The chemical problem at this site is that a binder has to suit two kinds of surface at once. The target, a DUF4142 domain-containing protein from Nostoc, offers greasy helix and loop side chains right beside exposed carboxylates. The first want nonpolar cover, while the second are costly to bury without a polar partner.

The binder was a nanobody, numbered here sequentially along its chain, as is the target. Every structure and outcome below was computed, and no binding was measured.

Target: MHEVSKQTIETAQKHAQKSIEHSKEVQELGKSLQTDDQIEPEQKERIEAYGETMHEHAQKFEELAHRLIKDPSTDVFSEVVEEHIKVNQAHIEATKEFQKIEPPA

Starting nanobody: QVQLVESGGGLVQPGGSLRLSCAASRSIYAVNTVGWYRQAPGKERESVASHKVGRPPEYADSVKGRFTISRDNAKNTVYLQMNSLKPEDTAVYYCTTRYLGEEEESWGQGTQVTVSS

The two are predicted to dock like this:
Amino acid sequence: MHEVSKQTIETAQKHAQKSIEHSKEVQELGKSLQTDDQIEPEQKERIEAYGETMHEHAQKFEELAHRLIKDPSTDVFSEVVEEHIKVNQAHIEATKEFQKIEPPA
Amino acid sequence: QVQLVESGGGLVQPGGSLRLSCAASRSIYAVNTVGWYRQAPGKERESVASHKVGRPPEYADSVKGRFTISRDNAKNTVYLQMNSLKPEDTAVYYCTTRYLGEEEESWGQGTQVTVSS
């Protein structure tokens, strides 16, 4: 009975595409750091893990956003929102890890 | 929030070379995109070189094969190597960085490059 608007669907699509792009940026930045011996291995592992988590949820978010086109129900939208939140949480954590990296003195 | 300071500009004869440096006031380990732009008198600002981590560098057609963008994270510095300079390369050159998670680029104040006999 309750359906989300066309504008909501379009917004979800836009955010999903941005989430995929951002997750790829996180993963590529993390990959570029793997050969830097000045960065602690444990920090490299955390960055990689957050990037993988972010990308996984970004993919689910995108899939659900596409599904929302065919089934604009509030049930599908709730799943879209849940995955978007998980993407954002992983993005925040990855950003915090990158911000902790200091150049050598 | 980050301050970018360009240096290495100056007066050079056609055919000469210059290396521009862009010193960042904070760590650039979290910068996913670096760029160089230029603005000649009476013209709009244009992208010269851009490098997004994980992708090949991109260059304006007018500078391909002559200019090279690079970065050194440990030194918090972005570079533009400019070879085979021509009078048409005369401009103020600006460095940019975009940190992961930010929508907007940070910009430096610019450094003047003049290519003249």

In the starting model, CDR1 lay against the target's loops and Phe98, while CDR2 and CDR3 met the helix bearing target Glu25 and Leu29. Each mutant was built from the current lead and compared with it.

## Mutant 1: Tyr29Ile

Tyr29Ile gave a far poorer predicted binder. The CDR1 tyrosine had rested against target Leu33, Asp36, Ile39 and Ile101 and hydrogen-bonded to Asp36. Isoleucine is hydrophobic but shorter, with no hydroxyl, and the complex could no longer be placed reliably. The starting design remained the lead.

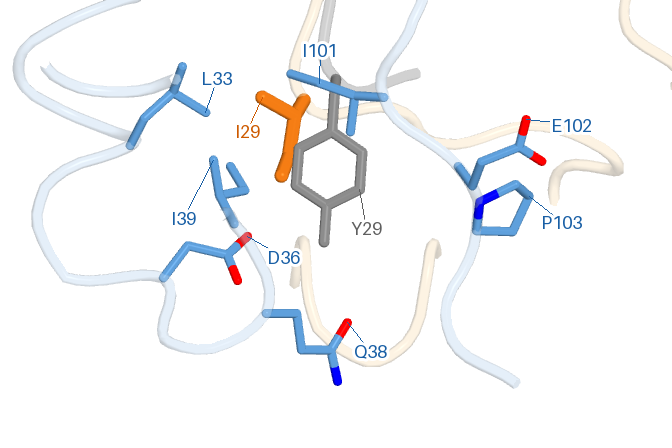
Tyr29Ile near target Leu33, Asp36, Ile39 and Ile101, with the old side chain gray, the new one orange and target residues blue. Dashes in these pictures mark polar contacts in a single prediction; the text goes by what most predictions agree on, which may be fewer bonds.

## Mutant 2: Arg98Asn

Arg98Asn ranked far higher and became the current lead. This CDR3 arginine had formed a salt bridge with target Glu25, whereas the asparagine made no lasting contact. Elsewhere, binder Tyr29 gained packing on target Ser32 and binder Val53 on Glu25, which binder Leu100 stopped touching. Binder Ser27 traded its hydrogen bond to the backbone of target Ile101 for packing on that residue.

Removing a salt bridge may have helped because Glu25 was crowded: binder Asn32 and Lys52 had also been bonding to it.

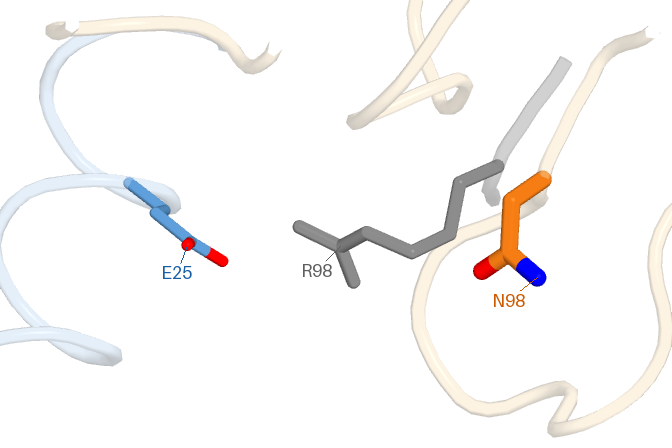
Arg98Asn beside target Glu25.

## Mutant 3: Asn32Val/Leu100Ala

Asn32Val/Leu100Ala was far inferior by the score. In the lead, CDR1 Asn32 only grazed target Glu25 and Leu29, but CDR3 Leu100 covered target Val26, Leu29, Thr95 and Phe98. The mutant had no dependable binding orientation. Lost hydrophobic cover was a plausible cause, though the pair could not separate the two effects.

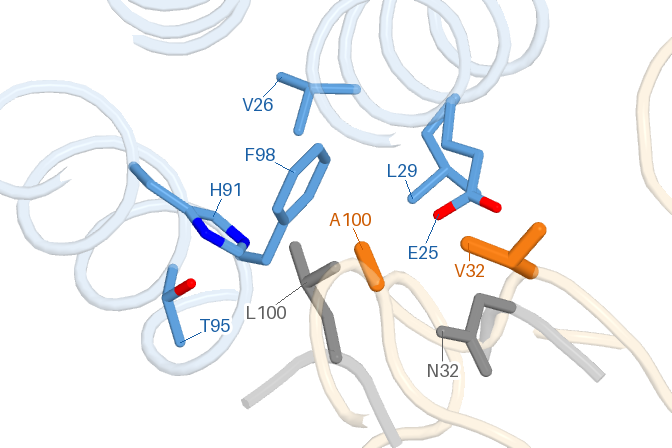
Asn32Val/Leu100Ala with target Glu25, Val26, Leu29, Thr95 and Phe98.

## Mutant 4: Tyr29Arg/Leu100Phe

Tyr29Arg/Leu100Phe was predicted to diminish binding greatly. The arginine kept most of the tyrosine's neighbors, salt-bridged to target Asp36 and hydrogen-bonded to Gln38, but lost Ser32. The phenylalanine retained target Val26, Leu29 and Phe98, gave up Thr95 and reached Glu25 and His91.

Binder Ser27 picked up target Glu102, while binder Val53 left Glu25 and framework Asn73 lost its hydrogen bond to target Ser32. The new side chains may have shifted the fit, but neither could be blamed individually.

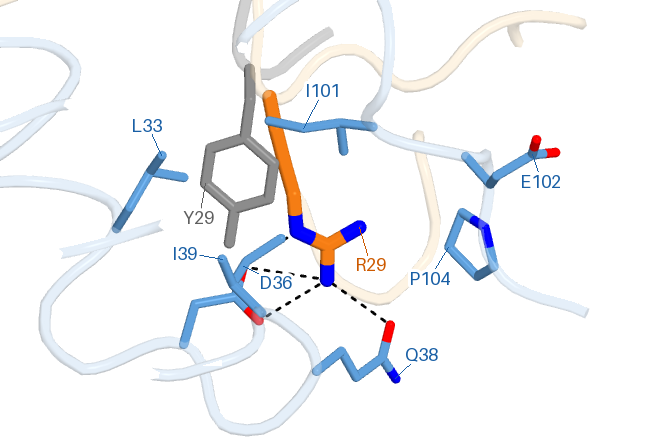
Tyr29Arg among target Leu33, Asp36, Gln38, Ile39 and Ile101.

## Mutant 5: Tyr29Leu

Tyr29Leu ranked far lower, with no trustworthy model of the complex. Leucine should suit target Leu33, Ile39 and Ile101 chemically, yet it has neither a broad flat ring nor a donor for Asp36. As with isoleucine, hydrophobicity alone seemed insufficient.

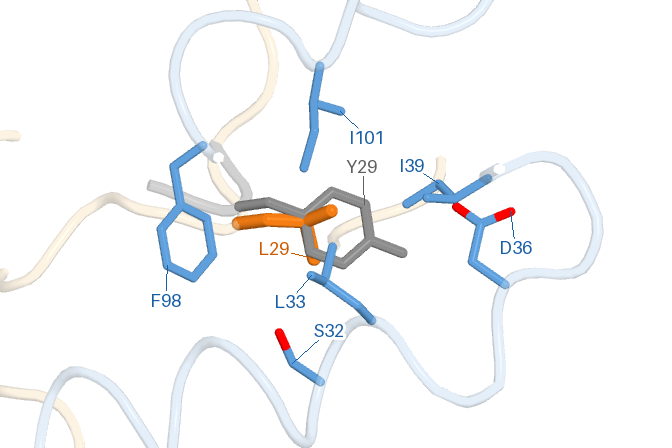
Tyr29Leu laid onto the lead's pose, near target Leu33, Asp36, Ile39 and Ile101.

## Mutant 6: Tyr29Pro/Ala30Leu

Tyr29Pro/Ala30Leu was expected to hurt badly, and its placement was uncertain. Proline removed the tyrosine's ring and hydroxyl and would constrain the CDR1 backbone. Leucine added bulk where binder Ala30 already touched target Phe98. Either could have disturbed the loop.

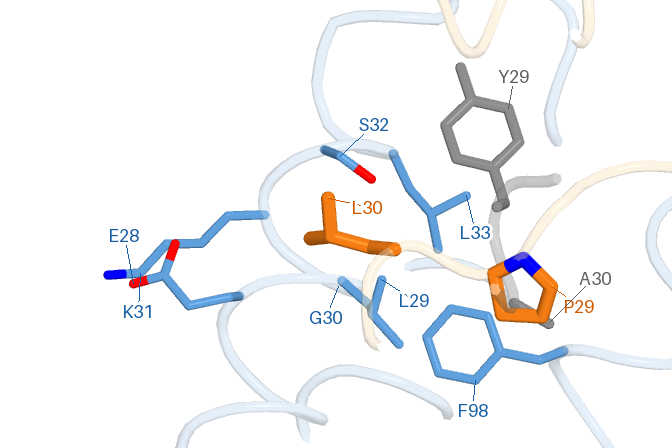
Tyr29Pro/Ala30Leu laid onto the lead's pose, near target Leu29, Ser32, Leu33 and Phe98.

## Mutant 7: Tyr29Asn

With Tyr29Asn, the nanobody was a much poorer predicted binder and found no convincing position on the target. Asparagine can donate a hydrogen bond, but it was probably too short to reach target Asp36 as tyrosine had, and it offers little to the surrounding leucine and isoleucines.

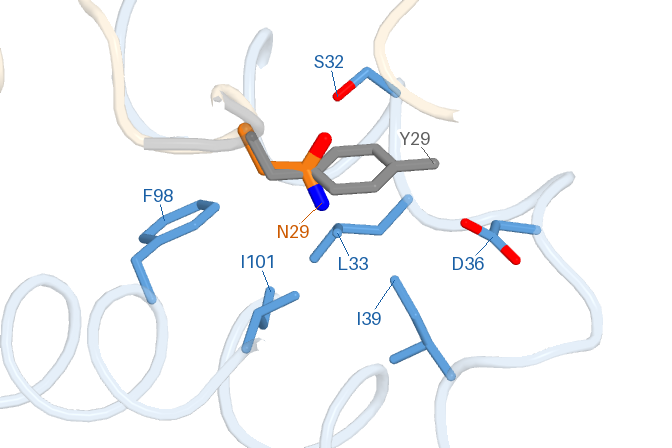
Tyr29Asn laid onto the lead's pose, near target Leu33, Asp36, Ile39 and Ile101.

## Mutant 8: Tyr29Glu/Leu100Met

Tyr29Glu/Leu100Met came out far inferior by the score, and the docking was unresolved. Glutamate would put a negative charge near target Asp36, where the tyrosine hydroxyl had been a partner. Methionine is a milder substitute for the leucine over target Val26 and Phe98, but its own effect remained unknown.

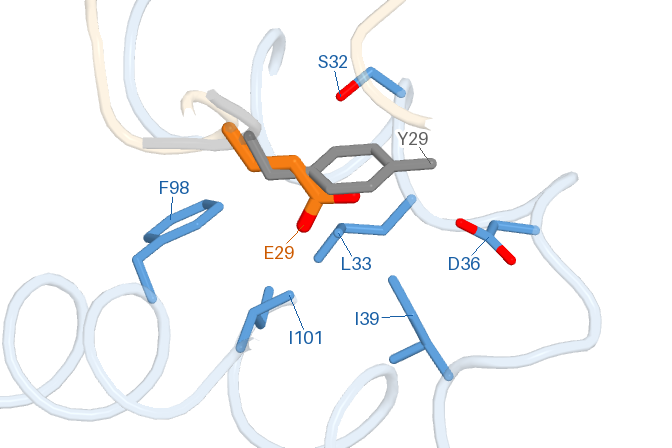
Tyr29Glu laid onto the lead's pose, near target Leu33, Asp36, Ile39 and Ile101.

## Mutant 9: Arg26Ile

Arg26Ile was predicted to diminish binding sharply. This CDR1 arginine had only brushed target Pro103, yet without it no reliable complex emerged. The contacts did not explain that. Its positive charge near an acidic target, or an influence on loop shape, might have mattered.

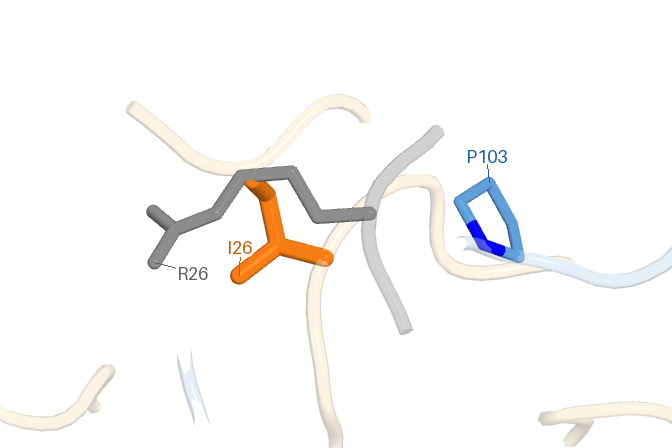
Arg26Ile laid onto the lead's pose, near target Pro103.

## Mutant 10: Leu100Ala

Leu100Ala alone ranked far below the lead and left the orientation in doubt. A methyl group could hardly cover target Val26, Leu29, Thr95 and Phe98 as the leucine had. This replacement was thus enough to account for mutant 3, leaving valine at binder position 32 unjudged.

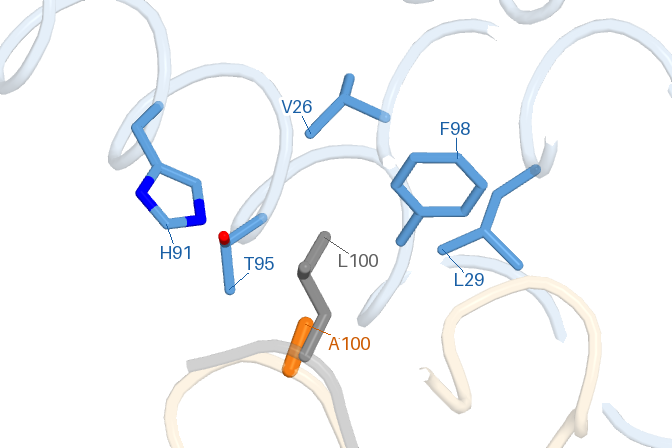
Leu100Ala laid onto the lead's pose, facing target Val26, Leu29, Thr95 and Phe98.

## Mutant 11: Tyr29Ile

Tyr29Ile, now on the Asn98 background, was again a far poorer predicted binder with no credible docking. The CDR3 change evidently did not make up for losing the ring against target Leu33, Ile39 and Ile101 and the hydrogen bond to Asp36.

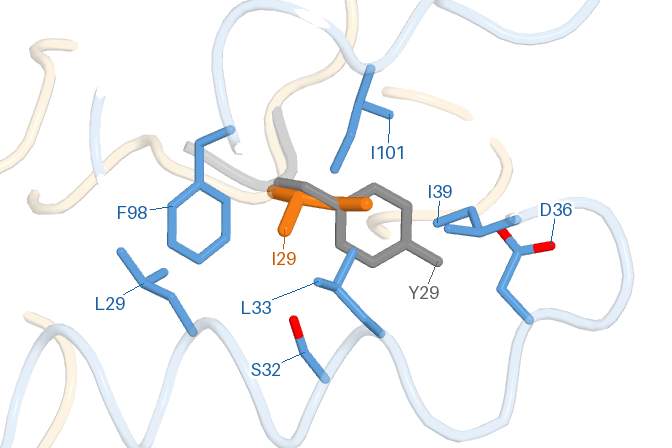
Tyr29Ile laid onto the lead's pose, near target Leu33, Asp36, Ile39 and Ile101.

## Mutant 12: Arg26Met/Tyr29Ser

Arg26Met/Tyr29Ser was expected to hurt a great deal, and the model could not settle on an arrangement. Serine keeps a hydroxyl but lacks the ring that carried it out to target Asp36. Methionine removed the charge near target Pro103. Both positions had been sensitive separately, so both may have contributed.

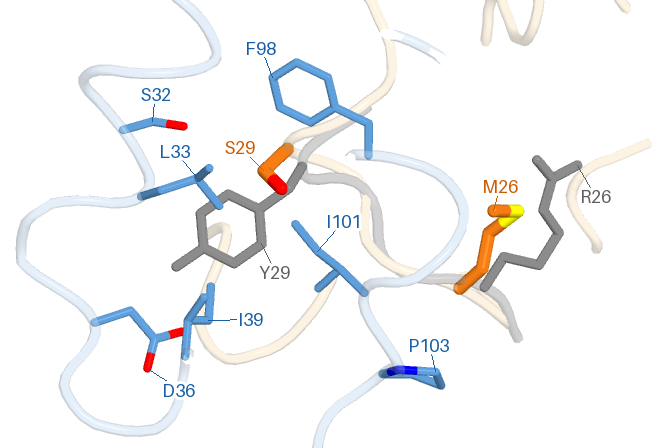
Arg26Met/Tyr29Ser laid onto the lead's pose, near target Leu33, Asp36, Ile101 and Pro103.

## Mutant 13: Gly54His

Gly54His was predicted to boost binding and was carried forward with Asn98 as the current lead. The CDR2 glycine had scarcely reached target Glu28. Histidine hydrogen-bonded to target Glu21 and lay against Lys24 and Glu25, and binder Asn32 also gained packing on Glu25.

The imidazole probably suited this charged stretch of helix because it offers both a polar partner for a carboxylate and a flat face for the aliphatic parts of long side chains. It also extended the interface without removing an existing side chain.

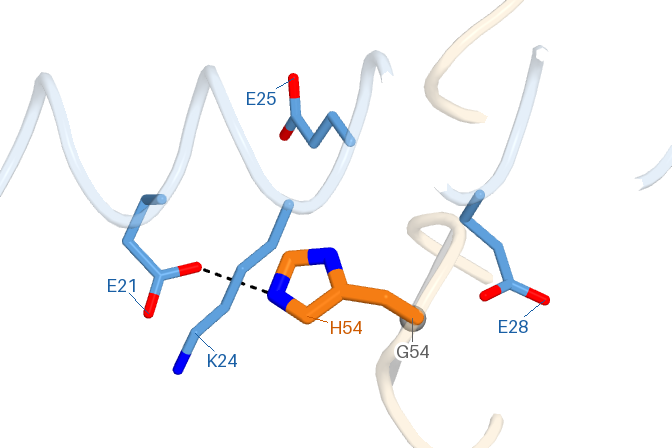
Gly54His with target Glu21, Lys24, Glu25 and Glu28.

## Mutant 14: Asn98Arg

Asn98Arg ranked far lower than the histidine-bearing lead. The salt bridge to target Glu25 returned, binder Arg55 paired with target Glu28, and binder His54 touched target Lys31. However, the packing gained in mutant 2 disappeared: binder Tyr29 left target Ser32, binder Val53 left Glu25, and binder Ser27 went back to hydrogen-bonding with the Ile101 backbone.

With Asn32 still present, the arginine seemed to impose a less favorable seating despite the added ion pairs. Asn98 stayed.

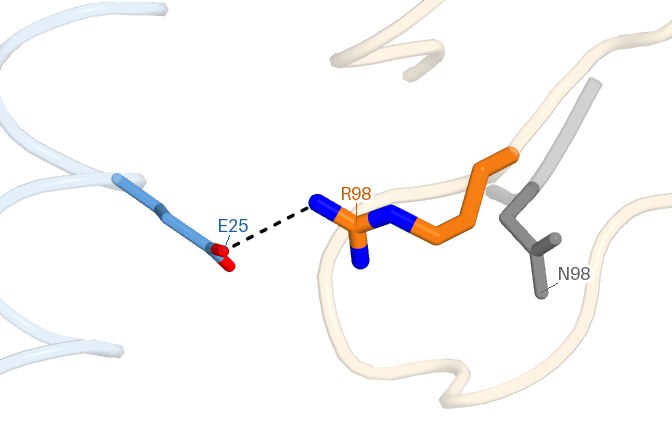
Asn98Arg beside target Glu25.

## Mutant 15: Val31Leu

Val31Leu was far inferior by the score. Both side chains made only glancing contact with target Leu29, and the one loss was between binder Leu100 and target Thr95. That hardly explained so large a drop. The valine may have helped position the loops from within the nanobody.

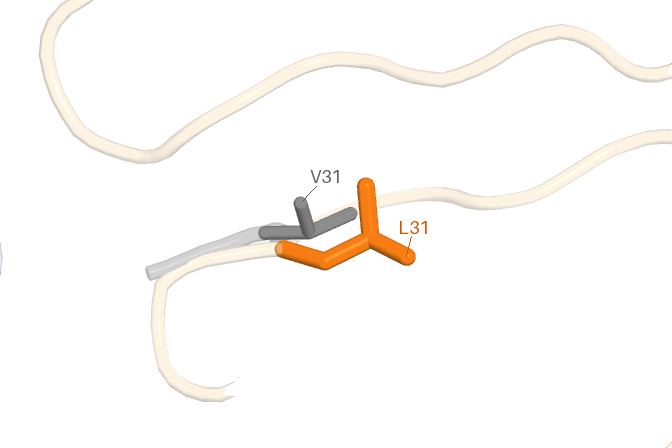
Val31Leu, with no target residue close enough to be drawn.

## Mutant 16: Ser27Phe

Ser27Phe made a much poorer predicted binder, with no well-defined complex. The small CDR1 serine had sat against target Ile101. An aromatic ring can suit an isoleucine neighbor, but there was probably too little room between the two loops.

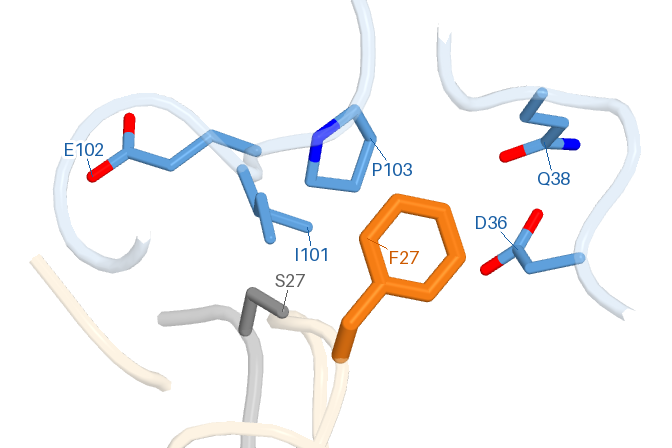
Ser27Phe near target Asp36, Gln38, Ile101, Glu102 and Pro103.

## Mutant 17: Asn32Ala/Asn98Arg

Asn32Ala/Asn98Arg was superior by the score and became the current lead. Binder Asn32 had hydrogen-bonded to target Glu25 and packed against it, and alanine kept only the packing. Arg98 again formed its salt bridge to Glu25, this time without the packing losses of mutant 14.

That mutant differed from this one only at position 32, so alanine made the difference when arginine was present. A reasonable inference was that Asn32 and Arg98 competed around one carboxylate, and that removing either relieved the strain. Alanine alongside Asn98 was never tried.

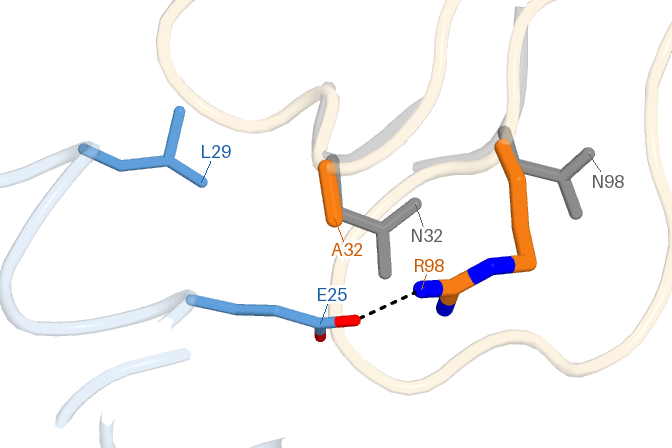
Asn32Ala/Asn98Arg with target Glu25 and Leu29.

## Mutant 18: Ala30Met

Ala30Met ranked lower and was not kept. Methionine preserved the contact with target Phe98 and added Gln99, while framework Asn76 gained target Pro103. The extra contacts did not explain the decline, though a long, flexible side chain may have fitted less snugly than a methyl group.

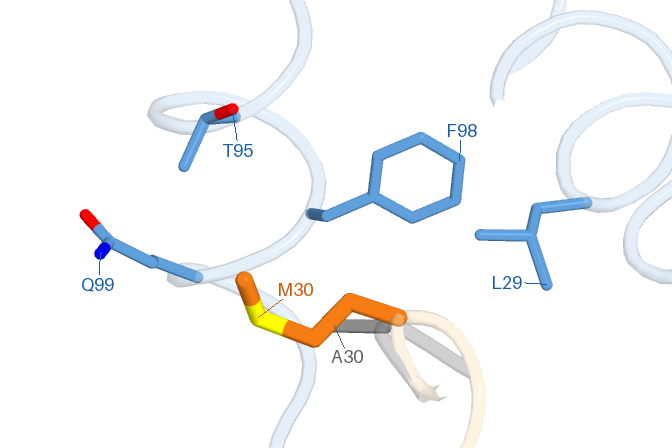
Ala30Met near target Leu29, Thr95, Phe98 and Gln99.

## What the predictions favor

The best design was mutant 17, a far better predicted binder than the start, with a confidently modelled interface. Because position 98 had returned to arginine, its net replacements were just Asn32Ala/Gly54His.

Final nanobody: QVQLVESGGGLVQPGGSLRLSCAASRSIYAVATVGWYRQAPGKERESVASHKVHRPPEYADSVKGRFTISRDNAKNTVYLQMNSLKPEDTAVYYCTTRYLGEEEESWGQGTQVTVSS

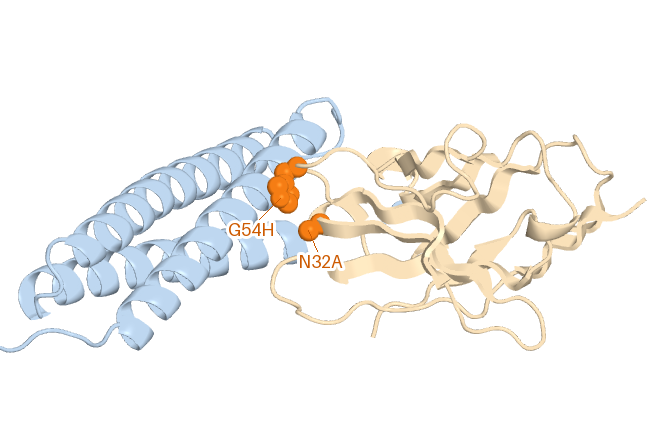
The final complex, with the target pale blue, the binder pale orange and side chains that differ from the start as orange spheres.

On the nonpolar part of the site, the predictions favored two anchors. Binder Tyr29 supplied a ring for target Leu33, Ile39 and Ile101, together with a hydrogen bond to Asp36. Binder Leu100 supplied a sizeable hydrophobic side chain for target Val26, Leu29 and Phe98. Around them, small residues were preferred at binder Ser27 and Ala30, and Arg26 and Val31 were worth keeping despite their faint contacts.

On the acidic helix, the favored arrangement had binder Arg98 paired with target Glu25, a small Ala32 beside it, and Val53 packed along Glu25, Glu28 and Leu29. Binder His54 hydrogen-bonded to target Glu21, which also formed a salt bridge with binder Arg55. Framework Asn73 and Asn76 added contacts with target Ser32 and Pro104, respectively.

The predictions argued against replacing Tyr29, trimming Leu100, adding bulk at binder positions 27, 30 or 31, and combining Asn32 with Arg98. An extra salt bridge was no guarantee of a better rank, and appeared useful only when the surrounding packing survived.